The target was a carbohydrate kinase FGGY N-terminal domain-containing protein from the FCB group of bacteria, possibly represented here by a single domain. Its binding site consisted mostly of loops, and the binder was a nanobody.

Target sequence: MRYALGIDLGTGSTKAVLIDESGDLIGRGQAEYPLYKPHLGWVEQDPEDWWRGLCESARQAIADIDPAQVACVGLSGQINGAVFVDRAGQPLQRVPIWLDHRSQAECNWAEQRAGDLLRERTLMRLGPVNTLAKVLWVKDHATDVYKQSRWMLLPKDWLRYRLTGQIAAEVSDASTTAAFDLHERQWSGEILEALEVNTELFQWSEP

Starting nanobody: EVQLVESGGGLVQAGGSLRLSCVASGITLSGKMMAWYRQPPGNERDWVATIQDDLAAYADSVKGRFTVSRDNAKNTLYLQMNSLEPEDTATYYCWDLHSGIWGQGTLVTVSS

Predicted structure:
């Protein structure tokens, strides 16, 4: 008997479901974690809480089977966060998530500098909800984190890295970042250069 | 096949209210990150609100006036729009952030 484990990184909790080859639910798990709001308009999470939540929810879901029977693991979950990691893949700060609105000024600056390009490549106006806005904020206001970072990862891609040792992104998650060229289906070097962002932070994904 | 169908748009006077609906088929909305965007005439799509679970975030221009919600039993996303202003005139779209699927939109016109 072979099973599939699905893990959903939610904002308030991680949920895991175990299904068999027929698609029948065999087990489930859940683990909660907090939001941190250190300032007005800031909303952060600790990526180690996400890892703990994954491990706890997964253990619950597979409690009644031999773990070796799990044939695959699927990840889904929250998007638009920005996880800055060093060369070892270790997070350098708590992660501003999709609820975080600190970066409005950076969005205004980006609109003045590259608004037409952003709209042409992404088909939307940059807002604080987008991952790119958070990158701009970190570049300007958390320069030690920015300079120490080897990669900027999306939340579930950091968890995937933690599980596999490999760094990769899915196209659908990348499209919400406002840094992804929808026509070329790759990170837009033109956007990143126009906004003075280190393009090497994004040199980890292939669709 | 995933489909998102918006409704509830129309003509309303400034200060009025409307409730938009987005009915989903081919996907279950429970637990999904869903968003409302709007496209003013002659402009690009602007973010309005995002919801996941019981948490929501809003653009500054609509905060306090608009409320996003969902009814999992009806597989429907809602946008309650109060204290409408002429600047709220736009076609409103719902969006499934994970799949990248957009609805076809519903027009809201706010007259002065």
């Amino acid at each position: 008997m072979r099973y599939a484990l699905g893990i959903d990184l939610g904002t308030g909790s991680t949920k895991a479901v175990l299904i068999d080859e027929s698609g029948d639910l065999i087990g489930r798990g859940q683990a909660e974690y907090p939001l941190y709001k250190p300032h007005l308009g800031w909303v952060e999470q600790d990526p180690e809480d996400w890892w703990r939540g994954l491990c706890e929810s997964a253990r619950q879901a597979i409690a009644d089977i031999d773990p070796a029977q799990v044939a695959c693991v699927g990840l889904s979950g929250q998007i638009n966060g920005a996880v800055f990691v060093d060369r070892a893949g270790q997070p350098l700060q708590r992660v501003p998530i999709w609820l975080d609105h600190r970066s409005q000024a950076e969005c205004n600056w980006a609109e003045q500098r590259a608004g037409d390009l952003l709209r042409e490549r992404t088909l939307m106006r940059l807002g604080p909800v987008n991952t790119l806005a958070k990158v701009l904020w970190v570049k300007d206001h958390a320069t030690d984190v920015y300079k120490q970072s080897r990669w900027m990862l999306l939340p579930k891609d950091w968890l995937r890295y933690r599980l596999t040792g490999q760094i990769a992104a899915e196209v659908s998650d990348a499209s919400t970042t406002a840094a992804f060229d929808l026509h070329e289906r790759q990170w837009s070097g033109e956007i990143l250069e126009a906004l003075e962002v280190n393009t090497e932070l994004f040199q980890w994904s292939e669709p | 096949e995933v489909q998102l169908v918006e409704s509830g748009g129309g003509l309303v006077q400034a200060g009025g209210s409307l409730r938009l609906s987005c009915v989903a088929s081919g996907i279950t909305l429970s637990g999904k990150m869903m968003a409302w965007y709007r496209q003013p005439p002659g402009n690009e799509r602007d973010w309005v609100a995002t919801i996941q679970d019981d948490l929501a975030a809003y653009a500054d221009s609509v905060k306090g006036r608009f409320t996003v919600s969902r009814d999992n039993a009806k597989n429907t996303l809602y946008l309650q729009m109060n204290s409408l202003e002429p600047e709220d005139t736009a076609t409103y779209y719902c969006w499934d952030l994970h799949s990248g699927i957009w609805g076809q939109g519903t027009l809201v016109t706010v007259s002065s």

Initially, the nanobody's CDR2 loop gathered around target Trp98, CDR1 also reached target Gln78 and Ile79, and CDR3 lay against target Thr176. All structures and binding effects described here were computed, not measured. Each variant was built on the template, meaning the best design so far.

## Variant 1: A57H

The predicted verdict on A57H was a greatly impaired binder. Binder Ala57, in CDR2, had rested against target Trp98, and with histidine there the nanobody could not be placed reliably. The larger ring may have been hard to accommodate in this template.

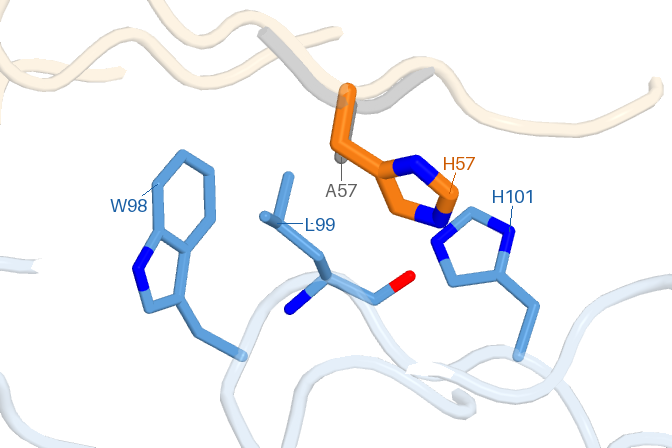
A57H laid onto the template's pose near target Trp98, Leu99 and His101, with the old side chain gray, the new one orange and target residues blue. The close-ups each come from a single predicted structure, whose polar contacts are dashed; the text counts only contacts that most of the models share.

## Variant 2: G31E+A57E+H98I

G31E+A57E+H98I left the nanobody a much weaker predicted binder. In the template, binder Gly31 grazed target Asp8, Ala57 met target Trp98, and the His98 backbone hydrogen-bonded to target Ser172. No dependable complex emerged afterward. Placing negative charges near an aspartate and an aromatic ring might have been costly, but no replacement was tested alone.

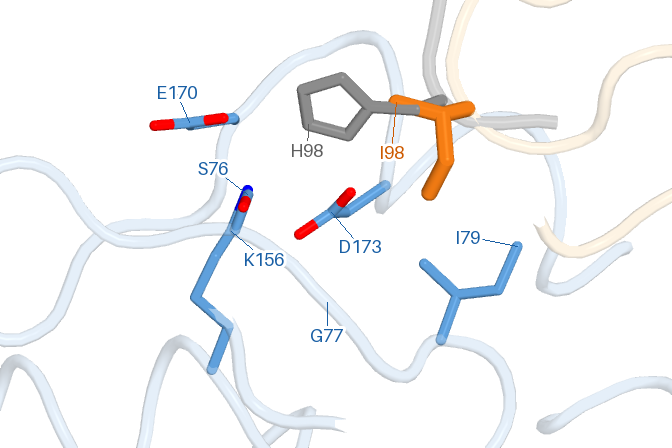
H98I with target Ser76, Gly77, Ile79 and Asp173.

## Variant 3: I51F+Y58T+L97H

With I51F+Y58T+L97H, computed binding was diminished. Binder His97 kept leucine's contact with target Thr176 and added Ile79, while positions 51 and 58 remained marginal. Elsewhere, the binder lost its hydrogen bonds to target Thr11 and Ser172 and its packing against Gln78, which probably outweighed the local gain.

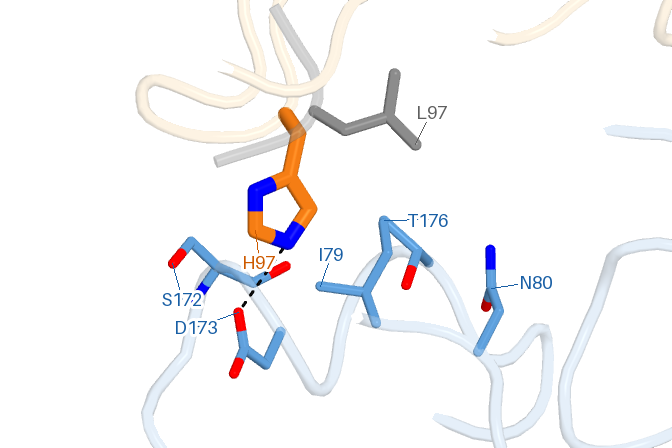
L97H with target Ile79, Ser172 and Thr176.

## Variant 4: T50Q+I51G+Q52L

Modeling suggested that, upon T50Q+I51G+Q52L, the binder lost much of its affinity. Binder Thr50 and Gln52 had lain against target Trp98, which Ile51 only brushed. The variant's placement was uncertain, but leucine cannot reproduce glutamine's side-chain hydrogen bonding to target Thr11, and glycine may have loosened CDR2.

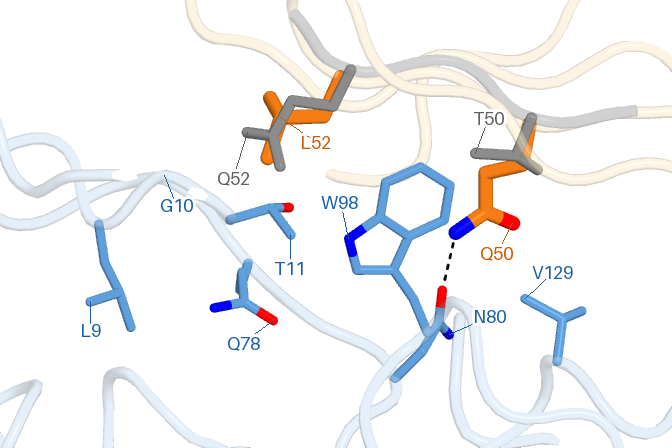
Q52L and T50Q with target Thr11, Gln78 and Trp98.

## Variant 5: M33W+Y58L

M33W+Y58L was predicted to perform on par with the template, which was kept. In CDR1, Trp33 preserved methionine's contacts with target Gln78, Ile79 and Trp98 and also reached Gly77. Binder Leu58, like the tyrosine before it, hardly met target His101, although binder Ala57 now did. Position 33 apparently had room for a large ring.

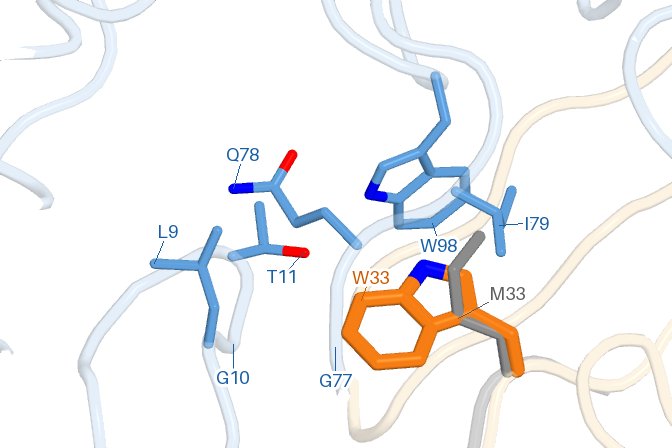
M33W with target Gly77, Gln78, Ile79 and Trp98.

## Variant 6: A57F

For A57F, the computed verdict was a severely impaired binder. Alanine's fit against target Trp98 gave way to a complex too uncertain to interpret. As with histidine, this suggested that the starting design tolerated bulk poorly here.

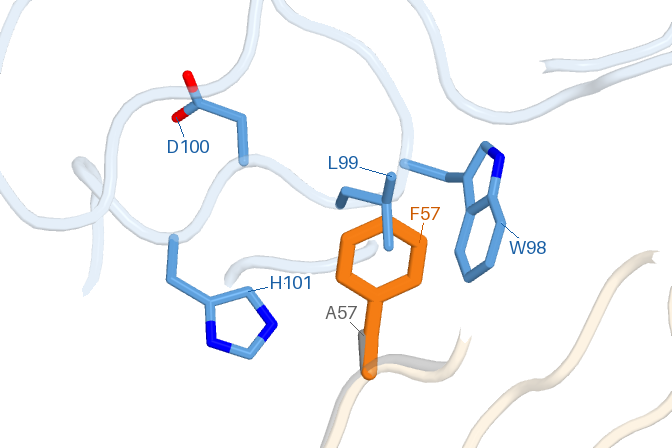
A57F laid onto the template's pose near target Trp98, Leu99, Asp100 and His101.

## Variant 7: I51L+D53N+L97N

I51L+D53N+L97N made the nanobody a far weaker binder in the predictions. Binder Ile51 had only skimmed target Trp98, and Asp53 target Thr11, Gly12 and Lys15, whereas Leu97 had pressed against target Thr176. A short, polar asparagine may have filled that space poorly, though without a trustworthy model the cause remained open.

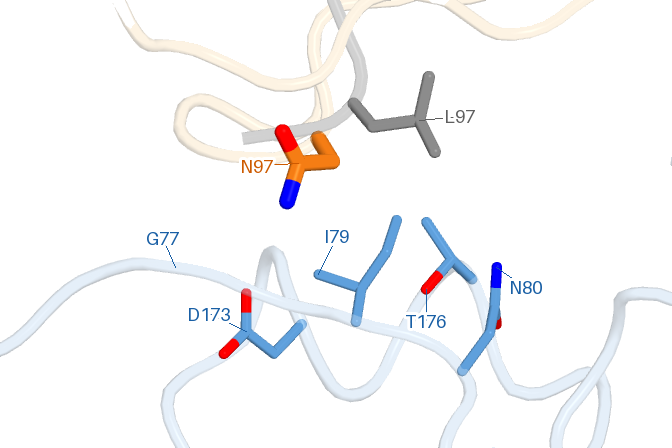
L97N with target Ile79, Asn80, Asp173 and Thr176.

## Variant 8: M33F+L55Y

With M33F+L55Y, predicted binding was greatly enhanced, and this variant became the template. Binder Phe33 added target Gly77 to methionine's contacts. Binder Tyr55 retained leucine's packing against target Thr11, Trp98 and Leu99 and extended it to Gly12 and Leu35.

Flat rings can lie closely against the exposed backbone of glycine, which may have suited both locations. Since Trp33 had also reached target Gly77 without a net benefit, Tyr55 was a plausible contributor, but the two replacements were not separated.

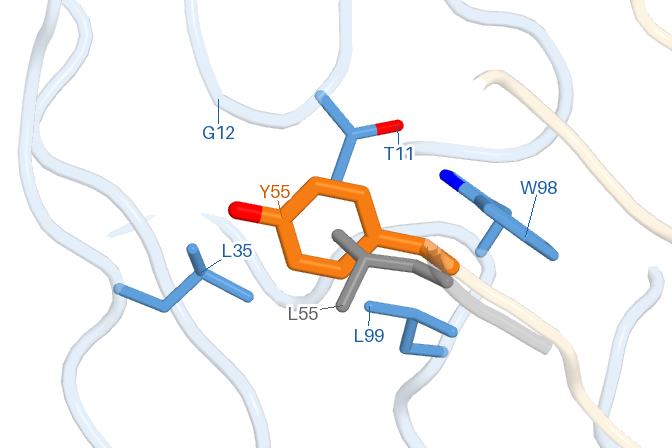
L55Y with target Thr11, Gly12, Leu35, Trp98 and Leu99.

## Variant 9: F33V+Y58V

Modeling indicated that F33V+Y58V cost the binder a great deal of affinity. Binder Phe33 had spanned target Gly77, Gln78, Ile79 and Trp98, while Tyr58 merely grazed target His101. The variant found no convincing binding position, perhaps because valine was too short to cover the patch beneath position 33.

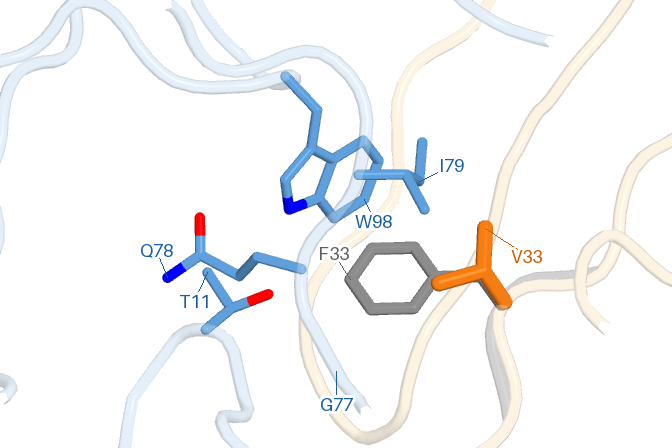
F33V laid onto the template's pose near target Gly77, Gln78, Ile79 and Trp98.

## Variant 10: A56S

A56S was computed to perform about as well as the template and was not carried forward. Alanine and serine at this CDR2 position both made only glancing contact with target Trp98 and Leu99, so the added hydroxyl seemingly had little to engage.

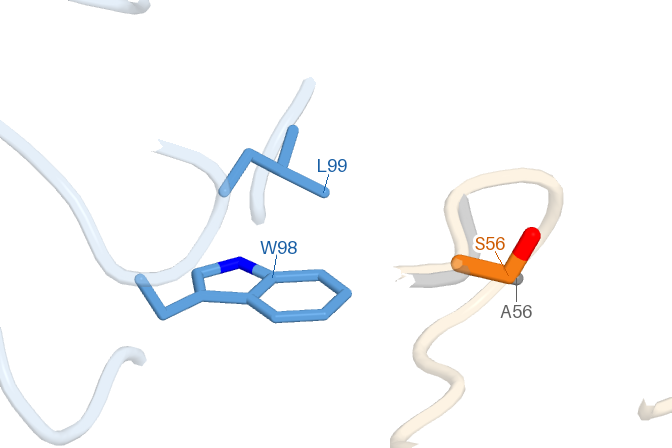
A56S with target Trp98 and Leu99.

## Variant 11: A57H

On the template carrying M33F+L55Y, the predicted verdict on A57H was an improved binder, and the replacement was kept. Where alanine had simply touched target Trp98, His57 hydrogen-bonded to that residue's backbone and to target His101, while nestling against both and against target Leu99 and Val129. Binder Asp60 also gained contact with target His101, and Trp95 regained target Met124.

Histidine can both pack and hydrogen-bond, which plausibly suited this partly polar surface. Yet the same replacement had fared very badly in variant 1. Its value therefore depended on M33F+L55Y, which may have seated the loops so that the ring could fit.

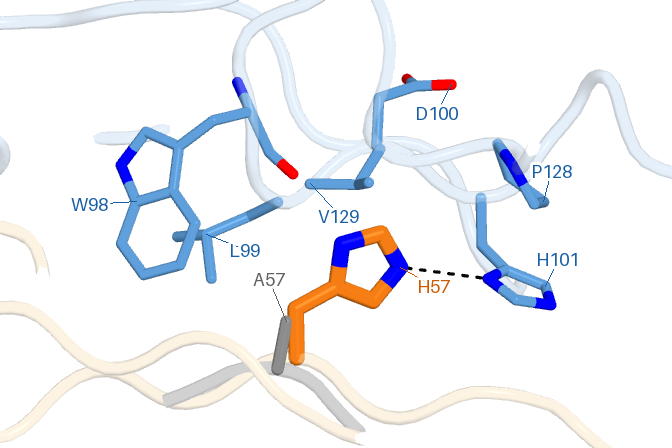
A57H with target Trp98, Leu99, His101 and Val129.

## Variant 12: F33M+Q52E+H98Q

F33M+Q52E+H98Q left an about equally good predicted binder, and the template stood. Binder Met33 matched phenylalanine's packing, and Glu52 preserved glutamine's hydrogen bonding to target Thr11. Binder Gln98 gave up histidine's hydrogen bonds to target Gly77, Ser172 and Asp173, and Leu97 lost its contact with target Ile79. Those CDR3 interactions were perhaps dispensable, unless another replacement compensated.

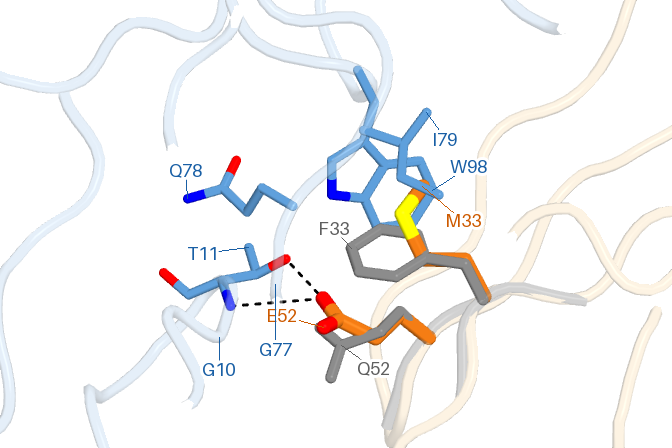
F33M and Q52E with target Thr11, Gln78, Ile79 and Trp98.

## Variant 13: A56L+L97M+H98N

With A56L+L97M+H98N, modeled binding was enhanced, and all three replacements entered the template. Binder Leu56 stayed peripheral, and Met97 lay against target Ile79 and Thr176 as leucine had. Of histidine's interactions, Asn98 kept only the hydrogen bond to the target Gly77 backbone, while framework Glu44 gained contact with target Met124. Flexible methionine may have fitted more comfortably, but the contacts did not clearly explain the gain.

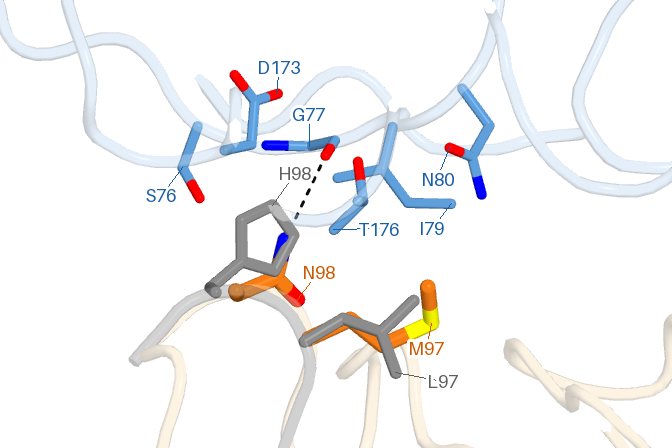
H98N and L97M with target Gly77, Ile79, Asp173 and Thr176.

## Variant 14: F33S+Y55F+W95M

Modeling suggested that, upon F33S+Y55F+W95M, affinity fell sharply. Binder Ser33 retained only target Ile79 from phenylalanine's broad patch, Phe55 lost target Leu99, and Met95 lost target Met124. Binder Gln52 no longer hydrogen-bonded to target Thr11, and Asp53 approached the like-charged target Asp8. Shrinking these side chains together probably eroded packing and shifted CDR2, despite new contacts with target Gly10 and His101.

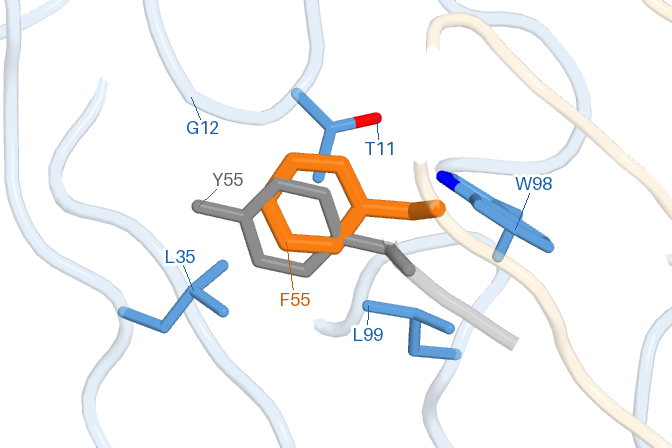
Y55F with target Thr11, Gly12, Leu35, Trp98 and Leu99.

## Variant 15: Y55H+N98F

Y55H+N98F was predicted to perform far worse than the template, and no reliable bound arrangement emerged. The smaller histidine may have failed to cover tyrosine's patch around target Leu35 and Trp98. Phenylalanine, meanwhile, put nonpolar bulk where binder Asn98 had hydrogen-bonded to target Gly77. Either could have been responsible.

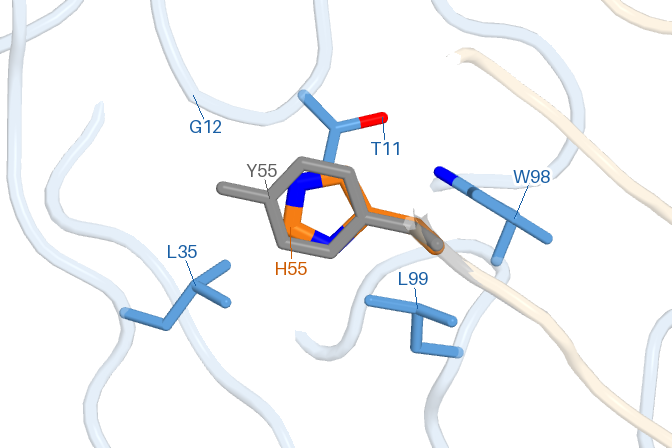
Y55H laid onto the template's pose near target Thr11, Gly12, Leu35, Trp98 and Leu99.

## What the predictions favored

The best design was variant 13, which carried M33F+L55Y+A56L+A57H+L97M+H98N. It had a confidently modeled interface and was predicted to bind far better than the starting nanobody.

Final nanobody: EVQLVESGGGLVQAGGSLRLSCVASGITLSGKFMAWYRQPPGNERDWVATIQDDYLHYADSVKGRFTVSRDNAKNTLYLQMNSLEPEDTATYYCWDMNSGIWGQGTLVTVSS

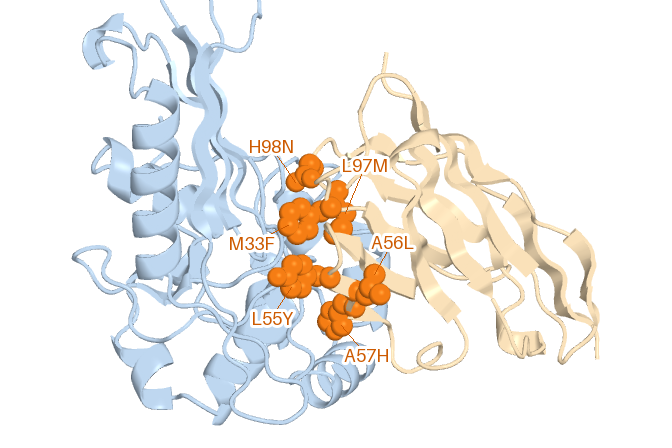
The whole final complex, with the target pale blue, the binder pale orange and side chains that differ from the start as orange spheres.

The predictions favored a binder that surrounded target Trp98 using positions 33, 50, 52, 55 and 57. This meant a large hydrophobic side chain at 33, the original threonine at 50, glutamine or glutamate at 52 to hydrogen-bond with target Thr11, and tyrosine at 55. Histidine at 57 helped only once Phe33 and Tyr55 were present.

In CDR3, the favored design placed Trp95 and a flexible nonpolar residue at 97 over target Ile79, Met124 and Thr176, with a polar residue at 98. Framework Glu44 and Asp46, never varied, supplied salt bridges to target Arg119 and Arg125, whereas binder positions 51, 56 and 58 made little direct contact.

The predictions argued against rings at 57 in the starting background. Less certainly, because these replacements came in combinations, they also disfavored small side chains at 33, loss of hydrogen bonding at 52, polar residues at 97 and bulky nonpolar ones at 98.